# Nanobody designs against a bacterial PqqD family protein

Target, a bacterial PqqD family protein: MTTGTKIYEGGRGLGGAQVTVDGQPLDPRFDVRTFSPMGFEWTYEGDAPRQLALALLCDHLGDPARALALTEDFMRRVVAELDNAWMLTSEEIEAALPR

Starting nanobody (both chains are numbered sequentially): QVQLVESGGGLVQPGGSLRLSCAASGFTSSDYLMYWVRQAPGKGPEWLSHMFVKTGSTKYTDSVKGRFTISRDNAKNTLYLQMNSLKPDDTAVYYCVARKVLLVRRKYWGQGTQVTVSS

Modelled complex:
């Protein structure tokens, strides 16, 4: 099932921005923190991009406190630099984290 | 400048096999992700499998796992996709894509190669 990797994909459809992990909707993790109640955005810095950064980090790390601590930097370095349609691997998320 | 050229597509019967090639040039380091994407008529692009050039690490989407194998010849800088047990649903244009790790906006695409699975 998991050989240690997940595939995250984002794109825009009729219902707006859509983000999946291994084909399933990514949980925005409003339970951890709500930066943007309207959901995810990317390609720029802002609260909706922060929500995406948090969601990606929560899913990858499984540690909400660590995910929160890393959210701002990950948003600026990764989420703001995504394309309109994108794919990231869990190895790439790991590579973006501080040592 | 990174350039990618695919080959190996064609018409094949259900249950058959094909091997796609992607000849790559212009890498300035080993921190590239290479991958295969397909686009079937009327559908959006579908990621299939990737390889990290530096480590050789690979992963597959569930729809092709066990049937497709990604590999690379470092000496020729060529990525392969071995496709076995082909089904009509595998009919698509197949693209080789490369980018540096995390540089999602700077993707290099090949021209695509058509794979048609039909009796």
């Amino acid at each position: 099932m998991t050989t240690g990797t997940k595939i995250y994909e984002g794109g825009r459809g009729l219902g707006g921005a859509q983000v999946t992990v291994d084909g399933q909707p990514l949980d925005p993790r409003f339970d951890v923190r709500t930066f943007s109640p309207m959901g995810f955005e990317w390609t720029y810095e802002g609260d909706a991009p922060r929500q995406l950064a948090l969601a990606l980090l929560c899913d990858h790390l499984g540690d909400p406190a660590r995910a929160l601590a890393l959210t701002e930097d990950f948003m600026r370095r990764v989420v703001a630099e995504l394309d309109n349609a994108w794919m990231l691997t869990s190895e790439e998320i790991e590579a973006a984290l501080p040592r | 400048q990174v350039q990618l050229v695919e080959s190996g597509g064609g018409l094949v019967q259900p249950g058959g096999s094909l091997r796609l090639s992607c000849a790559a040039s212009g890498f300035t380091s080993s921190d590239y992700l290479m991958y295969w994407v397909r686009q079937a008529p009327g559908k959006g692009p579908e990621w299939l499998s990737h390889m990290f050039v530096k480590t050789g690490s690979t992963k597959y989407t569930d729809s092709v796992k066990g049937r497709f194998t990604i590999s690379r010849d470092n000496a020729k800088n060529t990525l392969y996709l071995q496709m076995n047990s082909l089904k009509p649903d595998d009919t698509a244009v197949y693209y080789c894509v490369a980018r540096k790790v995390l540089l999602v906006r700077r993707k290099y695409w090949g021209q695509g190669t058509q794979v048609t699975v039909s009796s």

All structures and binding changes described here are computed predictions, not experimental observations.

## 1. Y35K

Q: What happens when the nanobody's CDR1 takes the mutation Y35K?

A: Predicted affinity falls sharply, and the starting sequence remains the template, the best design so far. Y35 rests against M87 on a target strand, whereas the lysine design cannot be placed reliably. A charged, flexible side chain is probably a poor partner for methionine.

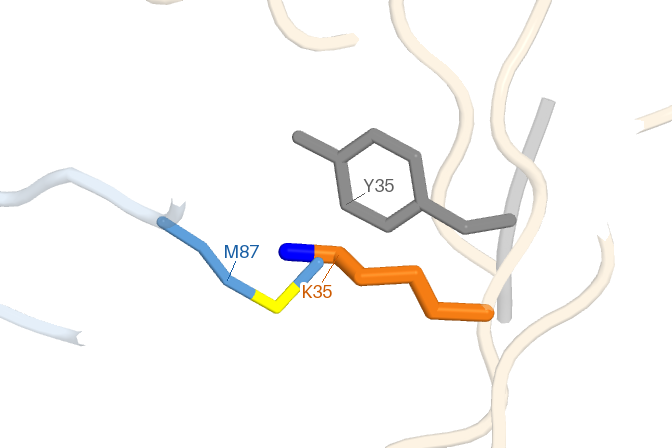
Y35K beside target M87, with the old side chain gray, the new one orange and target residues blue. In every panel, a dashed line is a polar contact in that particular model; only those that persist from model to model count as bonds in the text.

## 2. F52N and S57E

Q: How does the template respond to F52N and S57E, both in CDR2?

A: Predicted affinity falls, so neither is kept. F52 lies against the target's helical E91 and E92, and S57 just grazes E91. The new design's pose is uncertain. Adding a glutamate near this acidic patch may cause repulsion, but the two mutations cannot be judged separately.

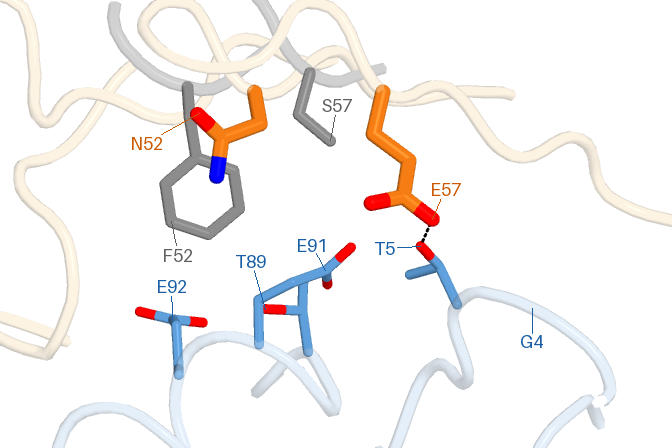
F52N and S57E with target G4, T5, T89, E91 and E92.

## 3. R99A

Q: What does R99A do in CDR3?

A: It brings a steep fall in predicted affinity and is discarded. R99 hydrogen-bonds to the backbone of target M87 and forms a salt bridge with target E92. Alanine can supply neither interaction, which likely explains why no dependable pose emerges.

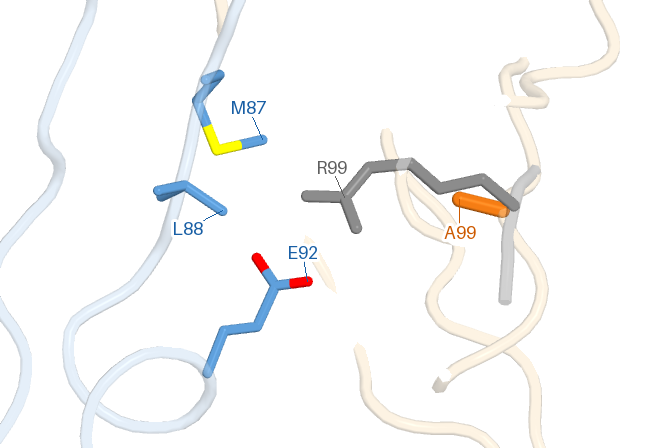
R99A, overlaid on the template's pose, with target M87, L88 and E92.

## 4. F52S

Q: What follows from F52S in CDR2?

A: Predicted affinity rises, and this design becomes the template. The phenylalanine's packing against target E91 and E92 gives way to a serine hydrogen bond with E91. Elsewhere, binder K59 gains a salt bridge to target D22. A small hydroxyl side chain plausibly suits this acidic surface better than a bulky nonpolar ring.

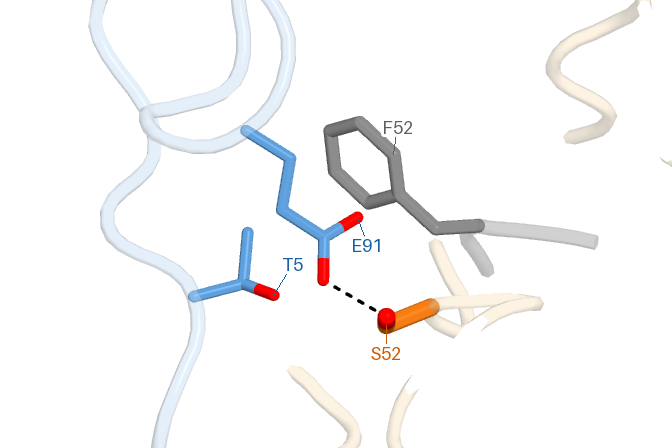
F52S with target T5 and E91, the earlier binder overlaid on the variant's pose.

## 5. L102I

Q: How does the CDR3 mutation L102I fare?

A: Predicted affinity falls a long way, and leucine stays. L102 nestles against E92 and A96 on a target helix, while its backbone hydrogen-bonds to E92. The isoleucine design finds no trustworthy placement. Both residues are hydrophobic, so shape may be the issue: isoleucine branches closer to the backbone.

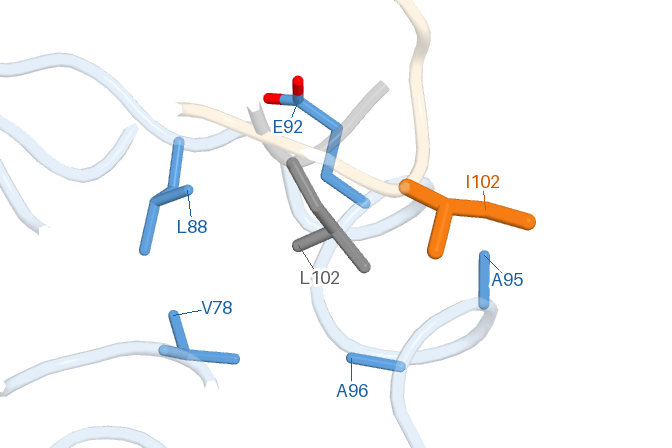
L102I with target V78, L88, E92, A95 and A96.

## 6. S30D and V104L

Q: What comes of pairing S30D in CDR1 with V104L in CDR3?

A: The pair is dropped after a large fall in predicted affinity. S30 has no lasting target contact, while V104 sits against the target's hydrophobic L82 and W86. The new pose is unresolved. Leucine might crowd that site, though the aspartate could also be responsible.

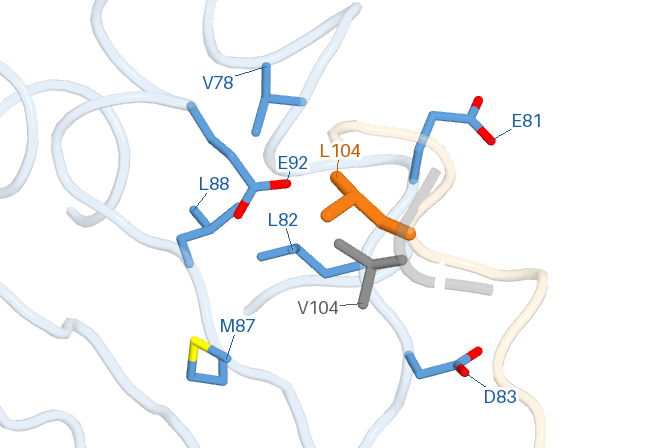
V104L with target V78, E81, L82, D83, M87, L88 and E92.

## 7. K59L

Q: What is the effect of K59L in CDR2?

A: Predicted affinity falls sharply, leaving the template unchanged. K59 touches target I7, hydrogen-bonds to the backbone of target T5 and pairs with target D22. Leucine packs against T5 and I7 but cannot make the polar links. A new hydrogen bond from binder T55 to target E91 apparently does not compensate.

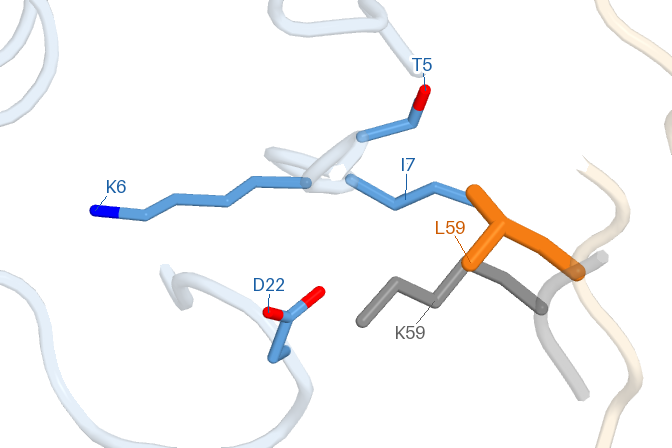
K59L with target T5, K6, I7 and D22.

## 8. V101Y

Q: Where does V101Y, in CDR3, leave the design?

A: Predicted affinity holds about level, and the template keeps valine. V101 contacts target E92, and tyrosine extends that contact to E91. However, binder R105 loses its hydrogen bond to the target's T43 backbone, and binder K107 loses its salt bridge with target D83. Gain and losses may cancel.

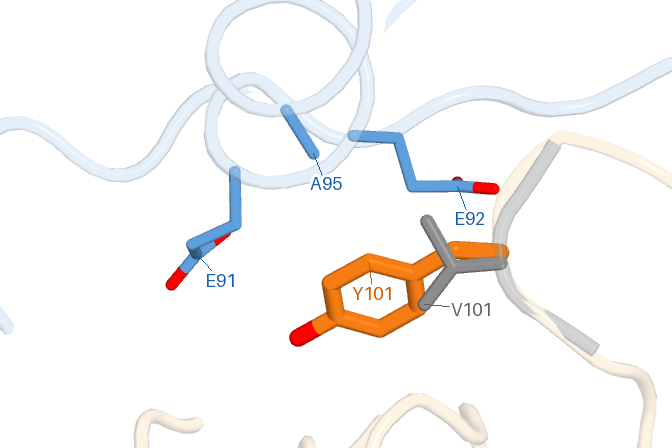
V101Y with target E91, E92 and A95.

## 9. H50Y and K54Y

Q: What happens with H50Y and K54Y together in CDR2?

A: Predicted affinity rises, and both mutations enter the template. H50 rests against target T89, whereas Y50 spans target T5, I7 and T89 and hydrogen-bonds to E91. K54 only brushes E91, and Y54 has no persistent target contact. The contacts point toward position 50, but this design alone cannot assign the credit.

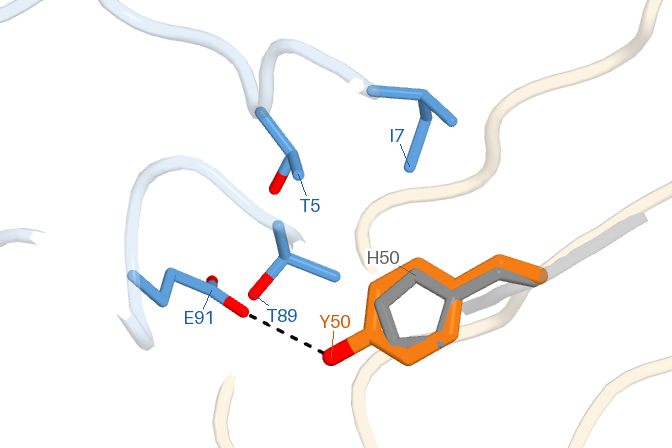
H50Y with target T5, I7, T89 and E91.

## 10. K59I

Q: How does the template take K59I in CDR2?

A: Predicted affinity falls, and lysine is retained. Isoleucine preserves packing with target T5 and I7, but the hydrogen bond to the T5 backbone and the salt bridge to target D22 disappear. Binder Y50 also loses contact with I7. Together with K59L, this suggests that lysine's charged tip matters beyond its hydrocarbon stem.

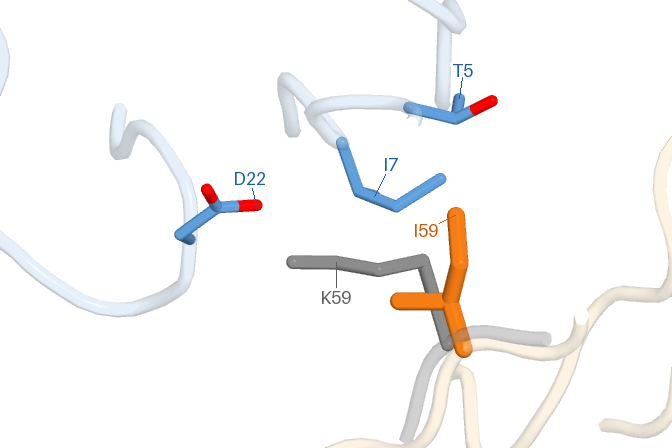
K59I with target T5, I7 and D22.

## 11. Y50H

Q: What does Y50H do in CDR2, with Y54 left in place?

A: It causes a large fall in predicted affinity, so Y50 stays. The tyrosine covers target T5, I7 and T89 and bonds to E91, while the histidine design has no reliable pose. Because Y54 is still present, the comparison supports Y50 as the main source of the gain in design 9.

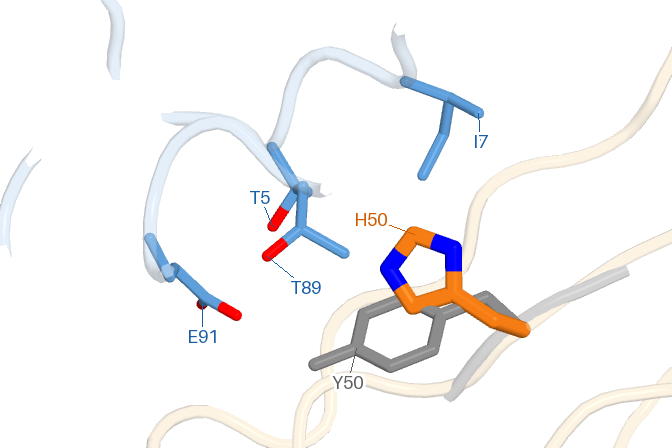
Y50H, overlaid on the template's pose, with target T5, I7, T89 and E91.

## 12. L102Q

Q: What results from L102Q in CDR3?

A: Predicted affinity falls steeply, and the mutation is set aside. L102's fit against target E92 and A96 gives way to an uncertain pose. Glutamine could in principle keep the backbone hydrogen bond, so the side chain is the likelier cause. Taken with L102I, this suggests the site favors both leucine's shape and its nonpolar character.

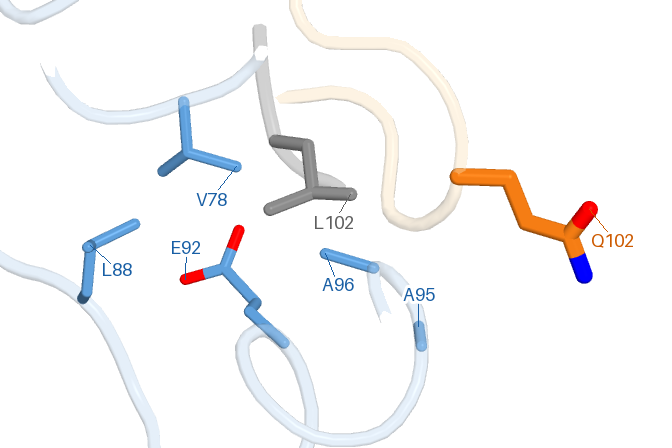
L102Q, overlaid on the template's pose, with target V78, L88, E92, A95 and A96.

## 13. Y50D

Q: How does Y50D in CDR2 compare with the template?

A: Its predicted affinity falls far below the template's, and it is not adopted. The design cannot be positioned with confidence. Aspartate is probably too short to cover target T5, I7 and T89 as tyrosine does, and it brings negative charge toward target E91, where tyrosine donates a hydrogen bond.

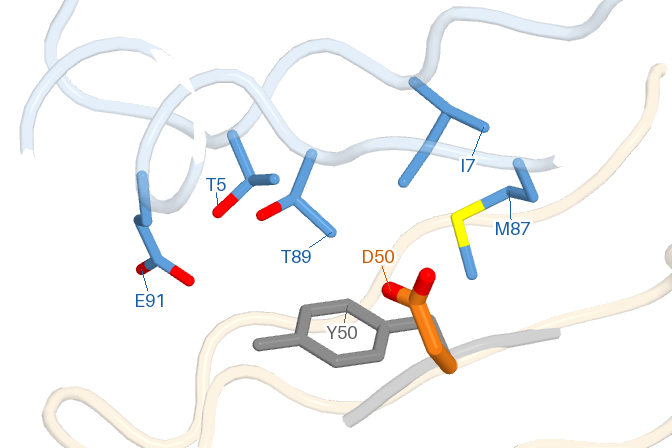
Y50D, overlaid on the template's pose, with target T5, I7, M87, T89 and E91.

## 14. R99Q and R105D

Q: What is the joint effect of R99Q and R105D in CDR3?

A: Predicted affinity falls heavily, and both arginines stay. R99 engages target M87 and E92. R105 hydrogen-bonds to the target backbone at T43, A80, E81 and L82, lies against E81 and D83, and forms a salt bridge with E81. The mutant has no convincing pose. Removing one positive charge and reversing another likely suits this acidic surface poorly, though each mutation's share is unknown.

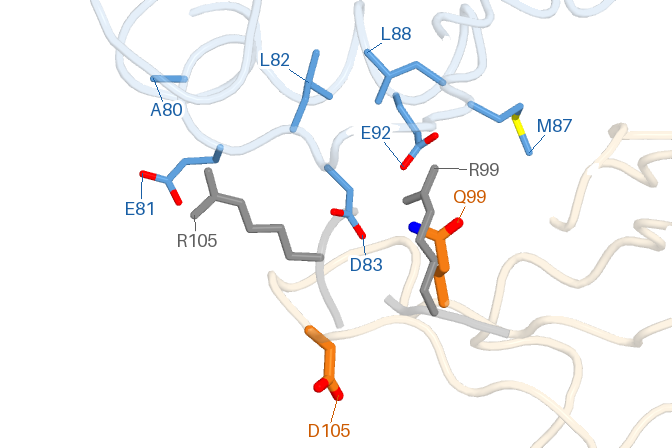
R99Q and R105D, overlaid on the template's pose, with target A80, E81, L82, D83, M87, L88 and E92.

## 15. Y35V

Q: What does the CDR1 mutation Y35V bring?

A: A sharp fall in predicted affinity follows, and the template stands. Valine hardly reaches target M87, which tyrosine contacts fully, and binder K59 loses its packing against target T5. With Y35K, this suggests that M87 favors a broad aromatic surface, and that hydrophobicity alone is insufficient.

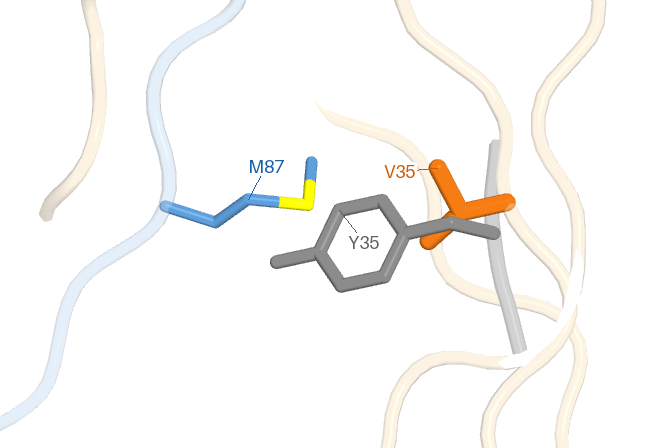
Y35V with target M87.

## 16. Y50F and S52A

Q: What happens when CDR2 carries Y50F and S52A?

A: Predicted affinity falls markedly, and neither is carried forward. F50 still covers target T5, I7 and T89 but cannot hydrogen-bond to E91. S52 only skims target E91 in this template, and A52 skims T5 and E91. The backbones of binder V53, Y54 and T55 gain hydrogen bonds to E91, while binder L33 loses contact with target E92. The missing tyrosine hydroxyl is a plausible cause, but S52A may contribute.

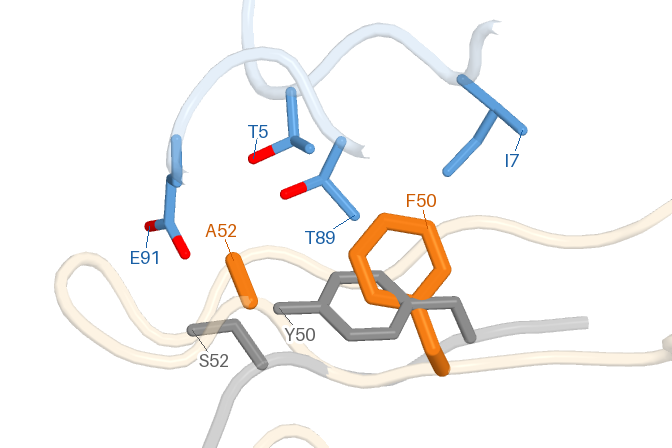
Y50F and S52A with target T5, I7, T89 and E91.

## What this target wants from a binder

The best design is design 9, which carries H50Y, F52S and K54Y. Its predicted affinity is far above that of the start, and its modelled interface is moderately confident.

Final sequence: QVQLVESGGGLVQPGGSLRLSCAASGFTSSDYLMYWVRQAPGKGPEWLSYMSVYTGSTKYTDSVKGRFTISRDNAKNTLYLQMNSLKPDDTAVYYCVARKVLLVRRKYWGQGTQVTVSS

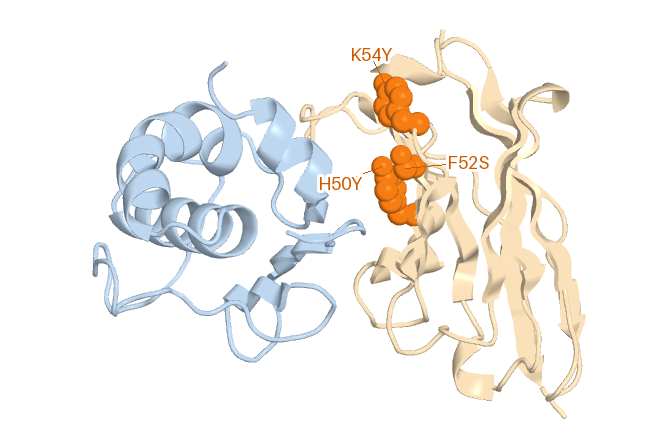
The final complex, with the target pale blue, the binder pale orange and side chains that differ from the start as orange spheres.

The predictions favor positive charges facing the target's acidic residues: binder R99 at E92 and K59 at D22, each also bonding to the target backbone. Binder R105 and K107 similarly meet target E81 and D83, although neither is tested alone.

Along the target's strands, aromatic side chains are favored. Binder Y35 covers M87, and Y50 covers I7 and T89 while reaching E91 with its hydroxyl. Framework W47, never mutated, lies against target I7, E9 and M87.

Near the target's helix, serine is preferred to phenylalanine at binder position 52, and leucine to isoleucine or glutamine at 102. Position 101 accepts valine or tyrosine, and Y54 shows no clear benefit. Binder V104 is best left against target L82 and W86, on the limited evidence of a paired mutation.

The predictions argue against removing the positive charges at binder positions 59 and 99, placing acidic side chains near the target's glutamates, replacing Y35 or Y50 with smaller or charged residues, and assuming that one hydrophobic side chain can stand in for another.